# Editing a minibinder against a MarR family regulator

A tryptophan on one of the target's helices marks this site, with small hydrophobic residues on one side and a polar stretch of threonine, asparagine and arginine on the other. The target was a DNA-binding transcriptional regulator of the MarR family from Actinomycetes, and the binder was a helical protein of 80 residues. All structures and outcomes here were computed, and none was measured in an assay.

Target sequence: MTSEDPGYDSDEVDALVASWSRERPDVDVSSLEIWSRVWRLSQILSGVRAGAYQEHDLAVWEFDVLSALRKLGLPYRASVGQLMRDNHVTSGTMTNRVDRLAERQFVRRRPDPHDRRSVLVELTAAGRERVDGALSSLARAEARMLAGIDEADRRVLQDRLRALLASQDGDE

Starting binder: SEEELEKYERERVQILDKFRKRIEIFRQFSSDEEKYQKLKELLKRAENAKTPKEFYDILNEFSDYVKIHAFLLYHLYIEL

This is the structural model for those sequences.
Amino acid sequence: MTSEDPGYDSDEVDALVASWSRERPDVDVSSLEIWSRVWRLSQILSGVRAGAYQEHDLAVWEFDVLSALRKLGLPYRASVGQLMRDNHVTSGTMTNRVDRLAERQFVRRRPDPHDRRSVLVELTAAGRERVDGALSSLARAEARMLAGIDEADRRVLQDRLRALLASQDGDE
Amino acid sequence: SEEELEKYERERVQILDKFRKRIEIFRQFSSDEEKYQKLKELLKRAENAKTPKEFYDILNEFSDYVKIHAFLLYHLYIEL
Repeated sequence: MTSEDPGYDSDEVDALVASWSRERPDVDVSSLEIWSRVWRLSQILSGVRAGAYQEHDLAVWEFDVLSALRKLGLPYRASVGQLMRDNHVTSGTMTNRVDRLAERQFVRRRPDPHDRRSVLVELTAAGRERVDGALSSLARAEARMLAGIDEADRRVLQDRLRALLASQDGDE
Repeated sequence: SEEELEKYERERVQILDKFRKRIEIFRQFSSDEEKYQKLKELLKRAENAKTPKEFYDILNEFSDYVKIHAFLLYHLYIEL
């Protein structure tokens, strides 16, 4: 099939939609225009992010823990329970992650002065420096991915993605 | 401590069950043989881990692999 709109670039999702429209004209597959591209971009983004962390000798899981602490602001502390919820892992997994990061001197455990049974995890100066470097590399890599989209279109995309997420985050 | 060991053994059993179920889901929805064999290798290593440290270190490797290479499973790895 030759497109009647020669001024537009065609991609593999255009081909996918065309094929399914041909094979199943009884099914409206127009949603693939959005969701197939979201799916592909998500996979690409995961690799780009991992590469940015690797420049700073961080695994993805290391960045996930360190950034969770960093974004809380001074004193960059959280309970293990809060980290478990943010990173979506079990207590054994998070305890292990904290142990590994403490061995690298990126975090330290602190007693909770208001709850003796609780342990707080705190980002160290070395951990802060490492995660800040990784965040800067991540931001540059993501900015390069957006370079073909001007500021006005980026804001439209942001607004539409926000609306889509809100519609999926029902009160369930 | 004996309490800590019991907690670990309960978590290990639950985690391995979820790990196996998620690999079955991956096979059901993907024909990528290389990724499937890697996931099975990680499971085998986790089953054979000799210490809690080794076990959780392997789970961290699985977590990264899923987030990087097996995004289909990303939504399903929660709570490992």

Each variant was made from the template, the best design up to that point, and compared with it.

## N60V/D64I/L72F

N60V/D64I/L72F scored far below the starting template and could not be placed reliably. Binder Asn60 had hydrogen-bonded to target Asn96 and Arg97, and binder Asp64 to the backbone of target Val60 and Trp61. Valine and isoleucine side chains cannot make those bonds. Binder Leu72 had rested against target Trp39.

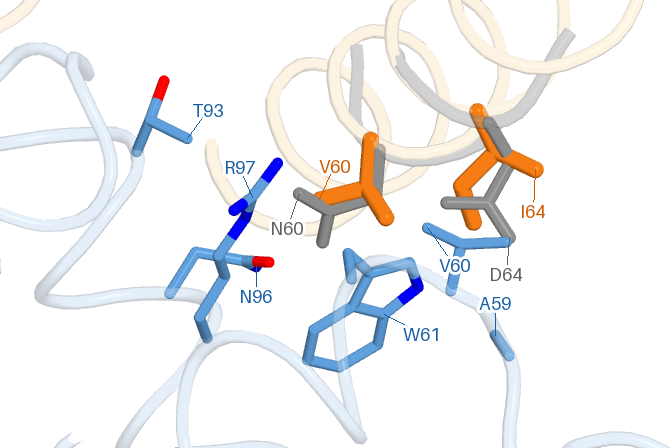
N60V/D64I overlaid on the template pose near target Val60, Trp61, Asn96 and Arg97, with old side chains gray, new ones orange and target residues blue. Each close-up shows one of several predicted models, with close polar atoms joined by dashes; the text counts only contacts that most of the models share.

## E11I/D64L/E79R

Computed binding fell sharply with E11I/D64L/E79R, leaving no dependable pose. The edits removed the binder's Asp64 carboxylate and that of Glu11, which had bonded to the backbone of target Gly92. Binder Glu79 had only grazed the target.

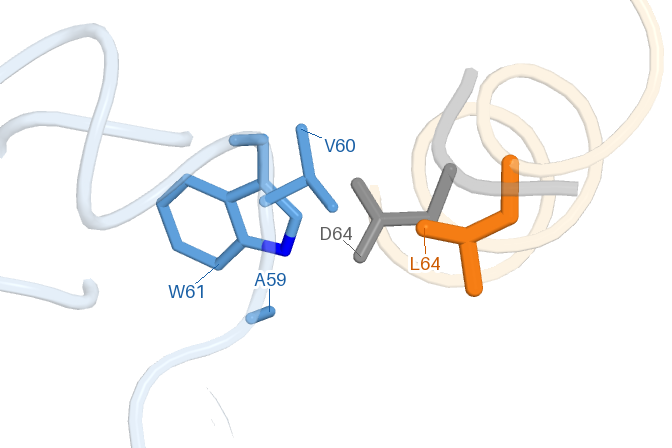
D64L overlaid on the template pose beside target Ala59, Val60 and Trp61.

## D64P/I68Q/E79D

D64P/I68Q/E79D was predicted to destabilize the complex greatly, and its placement was uncertain. Proline probably disturbed the binder's third helix, while glutamine put a polar group where binder Ile68 had covered target Ala50 and Val60.

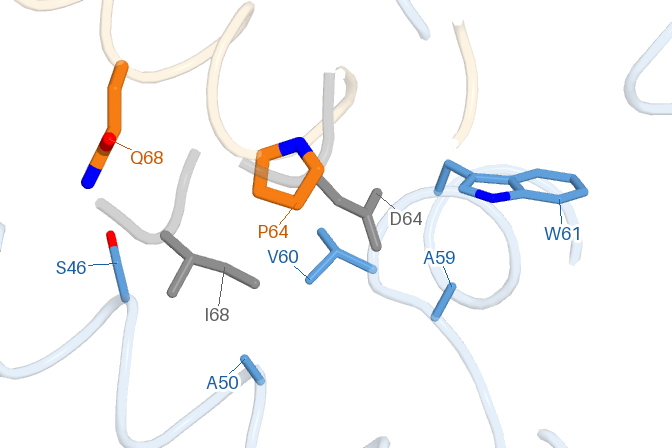
D64P/I68Q overlaid on the template pose near target Ala50, Val60 and Trp61.

## K53W/D57E/D64I/L80H

K53W/D57E/D64I/L80H was expected to be a much weaker binder and gave no trustworthy structure. Besides removing binder Asp64, it lengthened binder Asp57, which may have upset a hydrogen bond to target Asn96 and a salt bridge with target Arg100.

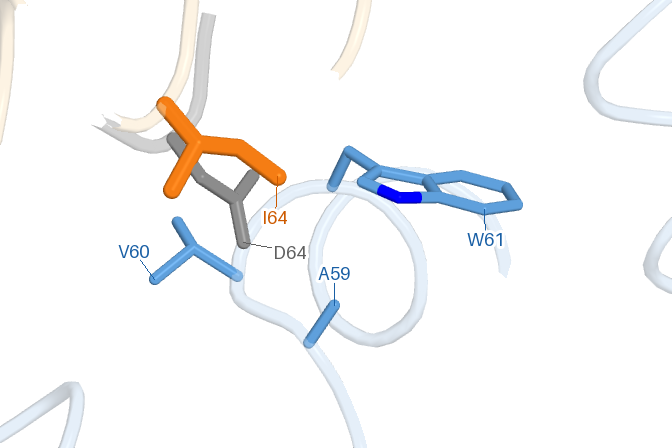
D64I overlaid on the template pose beside target Val60 and Trp61.

## E11S/N60I/D64V/I78Y

With E11S/N60I/D64V/I78Y, computed binding dropped steeply and no clear pose emerged. Hydrocarbon again replaced the binder's Asn60 and Asp64, plausibly leaving polar target groups without partners. The effects of the other edits could not be separated.

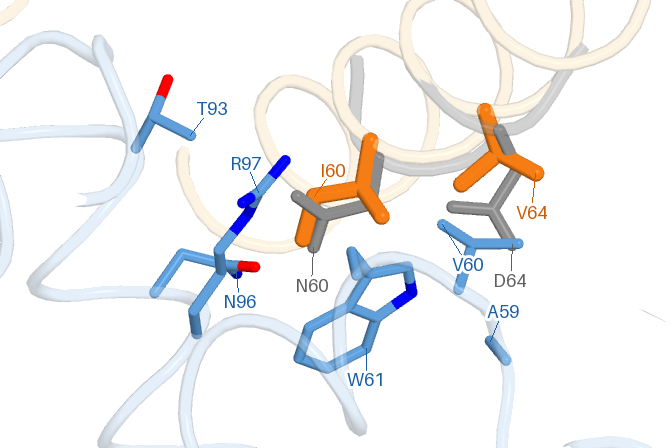
N60I/D64V overlaid on the template pose near target Val60, Trp61, Asn96 and Arg97.

## E11N/D57S/D64G

E11N/D57S/D64G scored far below the template, with its position unresolved. Each edit removed a hydrogen-bonding carboxylate from the binder, and glycine may also have loosened the helix. Added bulk could not explain this loss.

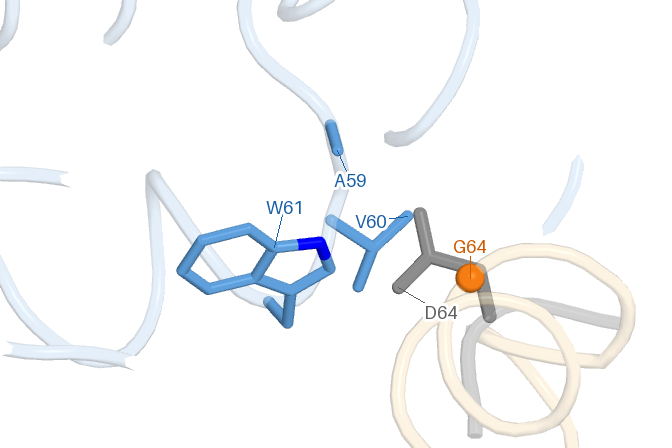
D64G overlaid on the template pose beside target Val60 and Trp61.

## K53S/L59D/F71Y/L72P

K53S/L59D/F71Y/L72P was predicted to stabilize the complex and became the template. Binder Lys53 had held a positive charge near target Arg100, whereas serine hydrogen-bonded to it. Binder Asp59 turned leucine's faint contact with target Thr93 into a hydrogen bond.

The binder's Tyr71 and Pro72 stayed against target Gln43 and Trp39, respectively. Binder Asp64 gained packing with target Trp61, while binder Ser63 lost its bond to target Arg97. Better polar pairing was a likely source of the gain, although no edit was tested alone.

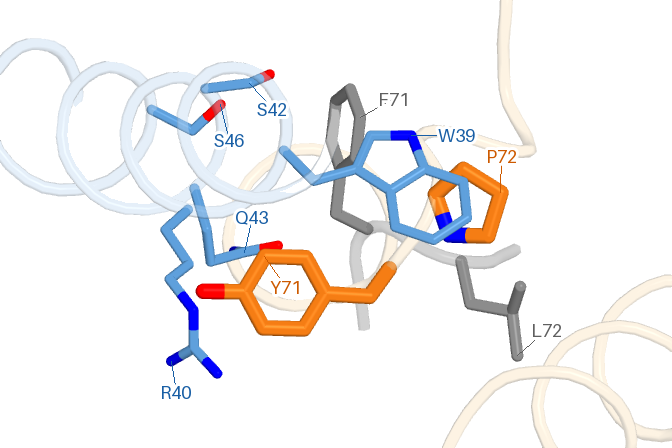
F71Y/L72P beside target Trp39, Ser42, Gln43 and Ser46.

## K18R/Y56F/D59S/D64M

Computed binding went far down with K18R/Y56F/D59S/D64M, and the pose was unreliable. Methionine could not replace the bonds from binder Asp64 to the target backbone. The variant also shortened binder Asp59 and took the hydroxyl from binder Tyr56, which had lain across target Gly92, Thr93 and Asn96.

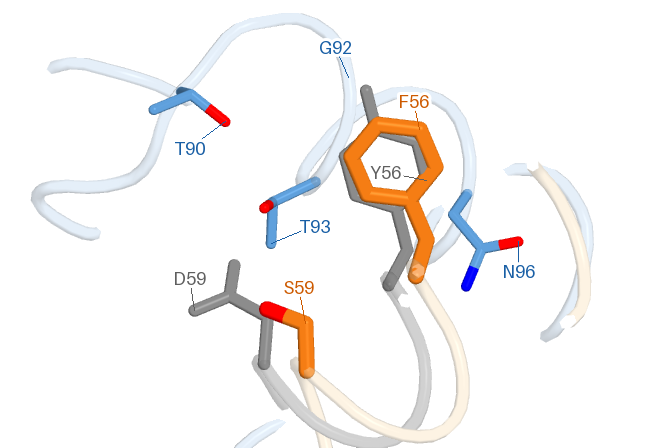
Y56F/D59S near target Gly92, Thr93 and Asn96.

## N60S/D64L/L73K

A much weaker binder was expected from N60S/D64L/L73K, which found no convincing placement. Serine may have been too short to bridge target Asn96 and Arg97 as binder Asn60 had, but the loss of binder Asp64 confounded that reading.

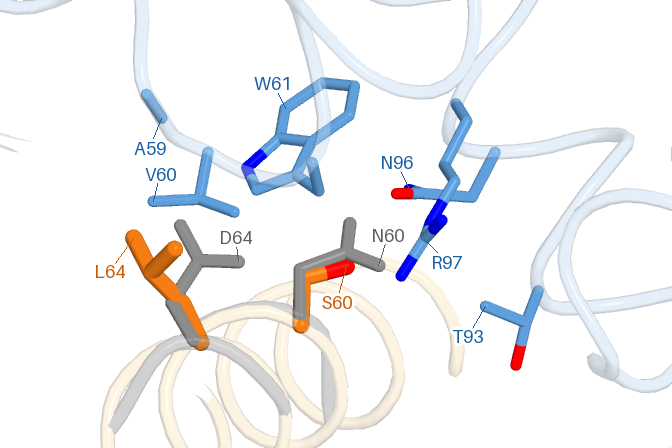
N60S/D64L overlaid on the template pose near target Trp61, Asn96 and Arg97.

## K7R/Q14F/D64E

K7R/Q14F/D64E scored below the template. Binder Glu64 kept the bonds to the backbone of target Val60 and Trp61, but packed against Ala59 and Val60 instead of Val60 and Trp61. Binder Phe14 settled against target Thr90, and binder Arg7 remained peripheral. Retaining a carboxylate may explain why the loss was smaller than with earlier replacements of binder Asp64.

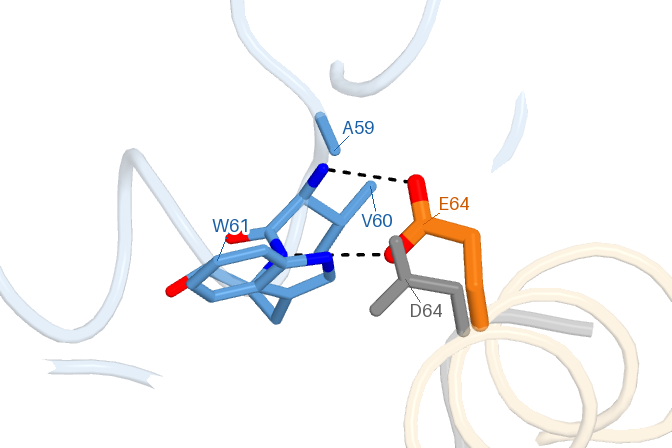
D64E beside target Ala59, Val60 and Trp61.

## E11N/I15T/P72L

E11N/I15T/P72L was predicted to destabilize the complex. Binder Asn11 kept bonds to target Thr90 and Gly92, binder Thr15 added one to Thr90, and binder Leu72 still met target Trp39. Other bonds formed elsewhere, but the binder's Asp57 and Asn60 both lost theirs to target Asn96, which perhaps outweighed the gains.

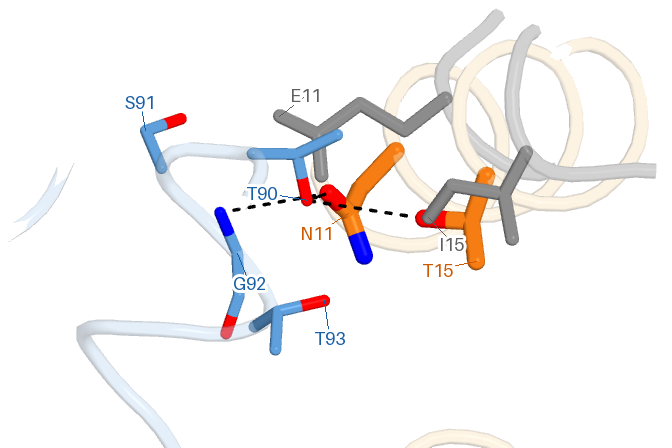
E11N/I15T near target Thr90, Ser91 and Gly92.

## E9R/Q37K/I78L

Computed binding was essentially unchanged by E9R/Q37K/I78L, so the template stayed. None of these binder positions touched the target consistently in either the template or the variant.

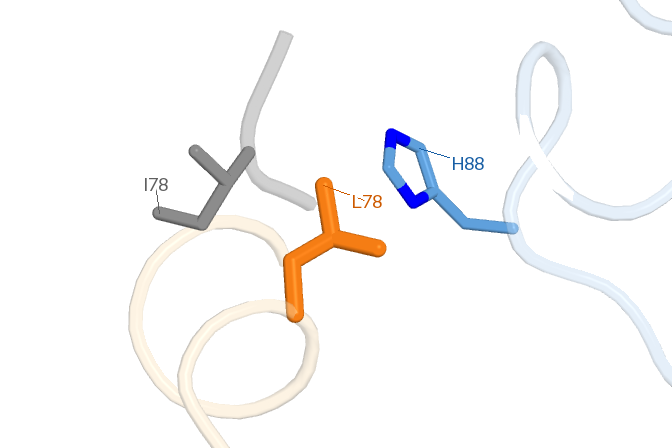
I78L near target His88, with the old binder overlaid on the new pose.

## K7N/R22F/I78L

K7N/R22F/I78L scored far above the template and replaced it. Binder Leu78 now lay against target His88, while the binder's Asn7 only brushed the target and its Phe22 made no lasting contact. Elsewhere, binder Glu11 gained a bond to target Ser91, binder Asn60 leaned on target Arg97, and the backbone of binder Tyr71 bonded to target Gln43.

I78L had also been part of the preceding, neutral variant, and the edited residues' contacts did not explain so large a gain. A subtle shift in the binder's helices was one possibility.

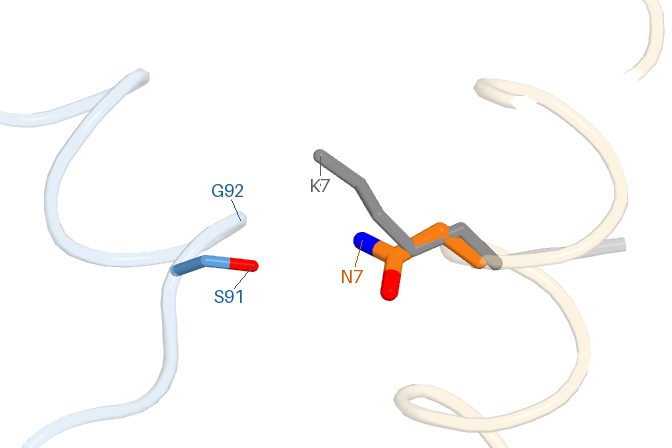
K7N near target Ser91 and Gly92.

## N7K/K40Q/D59E/Y71I

N7K/K40Q/D59E/Y71I was expected to be a weaker binder. Binder Lys7 bonded to target Ser91 as binder Glu11 lost that bond, and binder Glu59 still reached target Thr93. Binder Ile71 lacked tyrosine's packing against target Ser46. Bonds from the binder's Ser53 and Ile68 backbone to target Arg100 and Gln43 also vanished, suggesting a poorer overall fit.

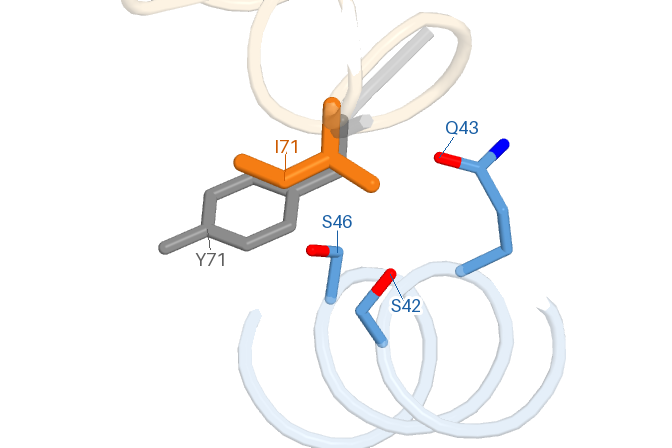
Y71I beside target Ser42, Gln43 and Ser46.

## I15T/Y56R/D57N

Computed binding plunged with I15T/Y56R/D57N, and no credible pose remained. The edits removed the ring of binder Tyr56 and the charge that paired binder Asp57 with target Arg100. A new arginine probably also suited this positively charged target helix poorly.

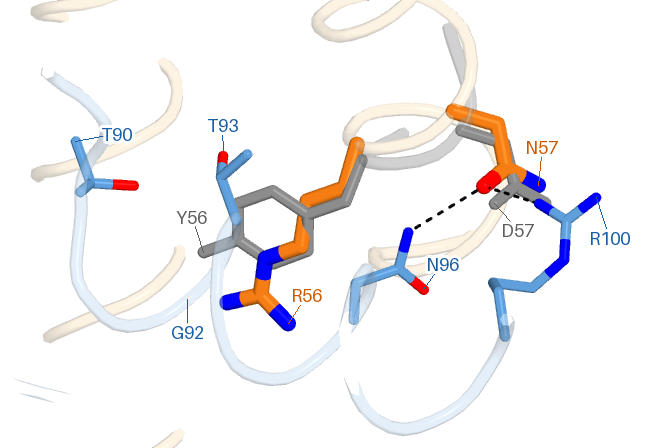
Y56R/D57N near target Gly92, Thr93, Asn96 and Arg100.

## N7K/K44E/S53K/Y71I

N7K/K44E/S53K/Y71I was predicted to destabilize the complex severely. Binder Lys53 again faced the like charge of target Arg100, despite forming a salt bridge with target Glu103. As in the earlier variant containing N7K/Y71I, the binder's Glu11 and Ile68 lost bonds to target Ser91 and Gln43. Repulsion may explain the larger drop here, though other edits differed too.

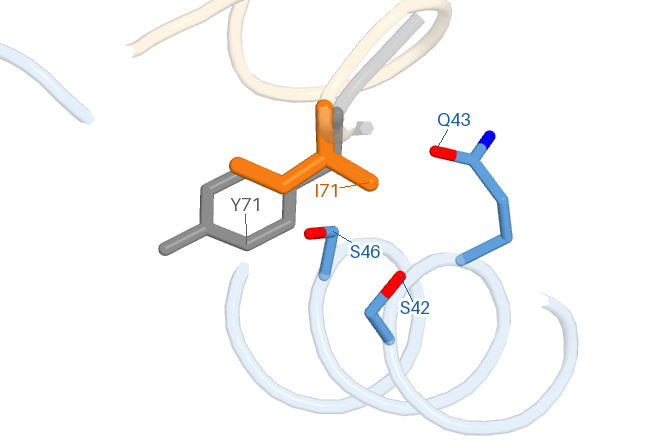
Y71I near target Ser42, Gln43 and Ser46.

## D64A/I68V/L73F

D64A/I68V/L73F scored far below the template. Binder Ala64 lost the bonds to the target backbone and scarcely reached target Val60, while binder Val68 kept only target Ala50. Binder Phe73 met target Trp39 and binder Ser63 bonded to target Arg97, apparently too little to compensate.

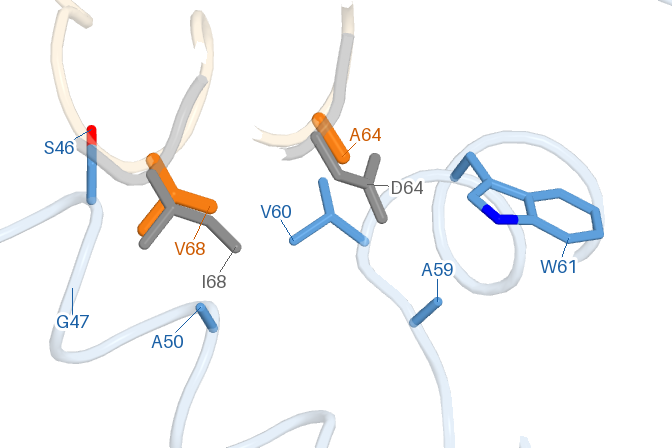
D64A/I68V near target Ala50, Val60 and Trp61.

## K7N/R22F/K53S/L59D/F71Y/L72P/I78L

The best design overall combined K53S/L59D/F71Y/L72P with K7N/R22F/I78L. It scored far above the start, and its interface was predicted with confidence.

Final binder: SEEELENYERERVQILDKFRKFIEIFRQFSSDEEKYQKLKELLKRAENAKTPSEFYDIDNEFSDYVKIHAYPLYHLYLEL

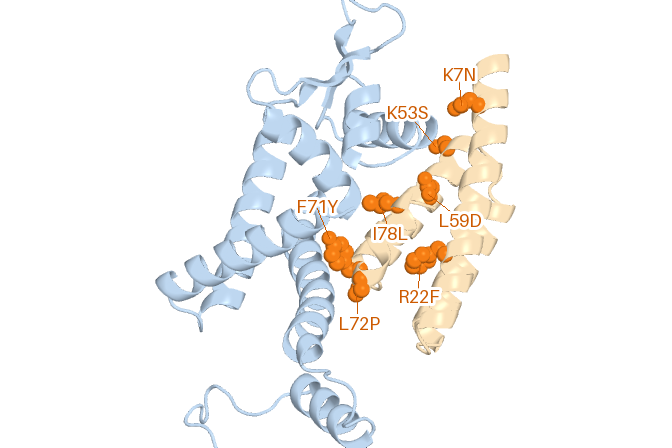
The final complex, with the target pale blue, the binder pale orange and side chains that differ from the start as orange spheres.

## What the target wants from a binder

The predictions favored aspartate at binder position 64, bonded to the backbone of target Val60 and Trp61. Every variant replacing it scored lower, the glutamate variant least so, although all carried other edits.

Facing target Gly92 through Arg100, they favored a largely polar binder helix: small, neutral Ser53, aromatic Tyr56, acidic Asp57 and Asp59, and the amide of Asn60. Binder Glu11 supplied hydrogen bonds to target Thr90 through Gly92. Packing came from binder Ile68 against target Ala50 and Val60, binder Tyr71 and Pro72 along target Trp39 through Ser46, and binder Leu78 against target His88.

The predictions argued against hydrophobic replacements at binder positions 60 and 64, positive charge near target Arg100, and smaller side chains at binder positions 68 and 71. Each of these preferences was inferred from edits made in combination.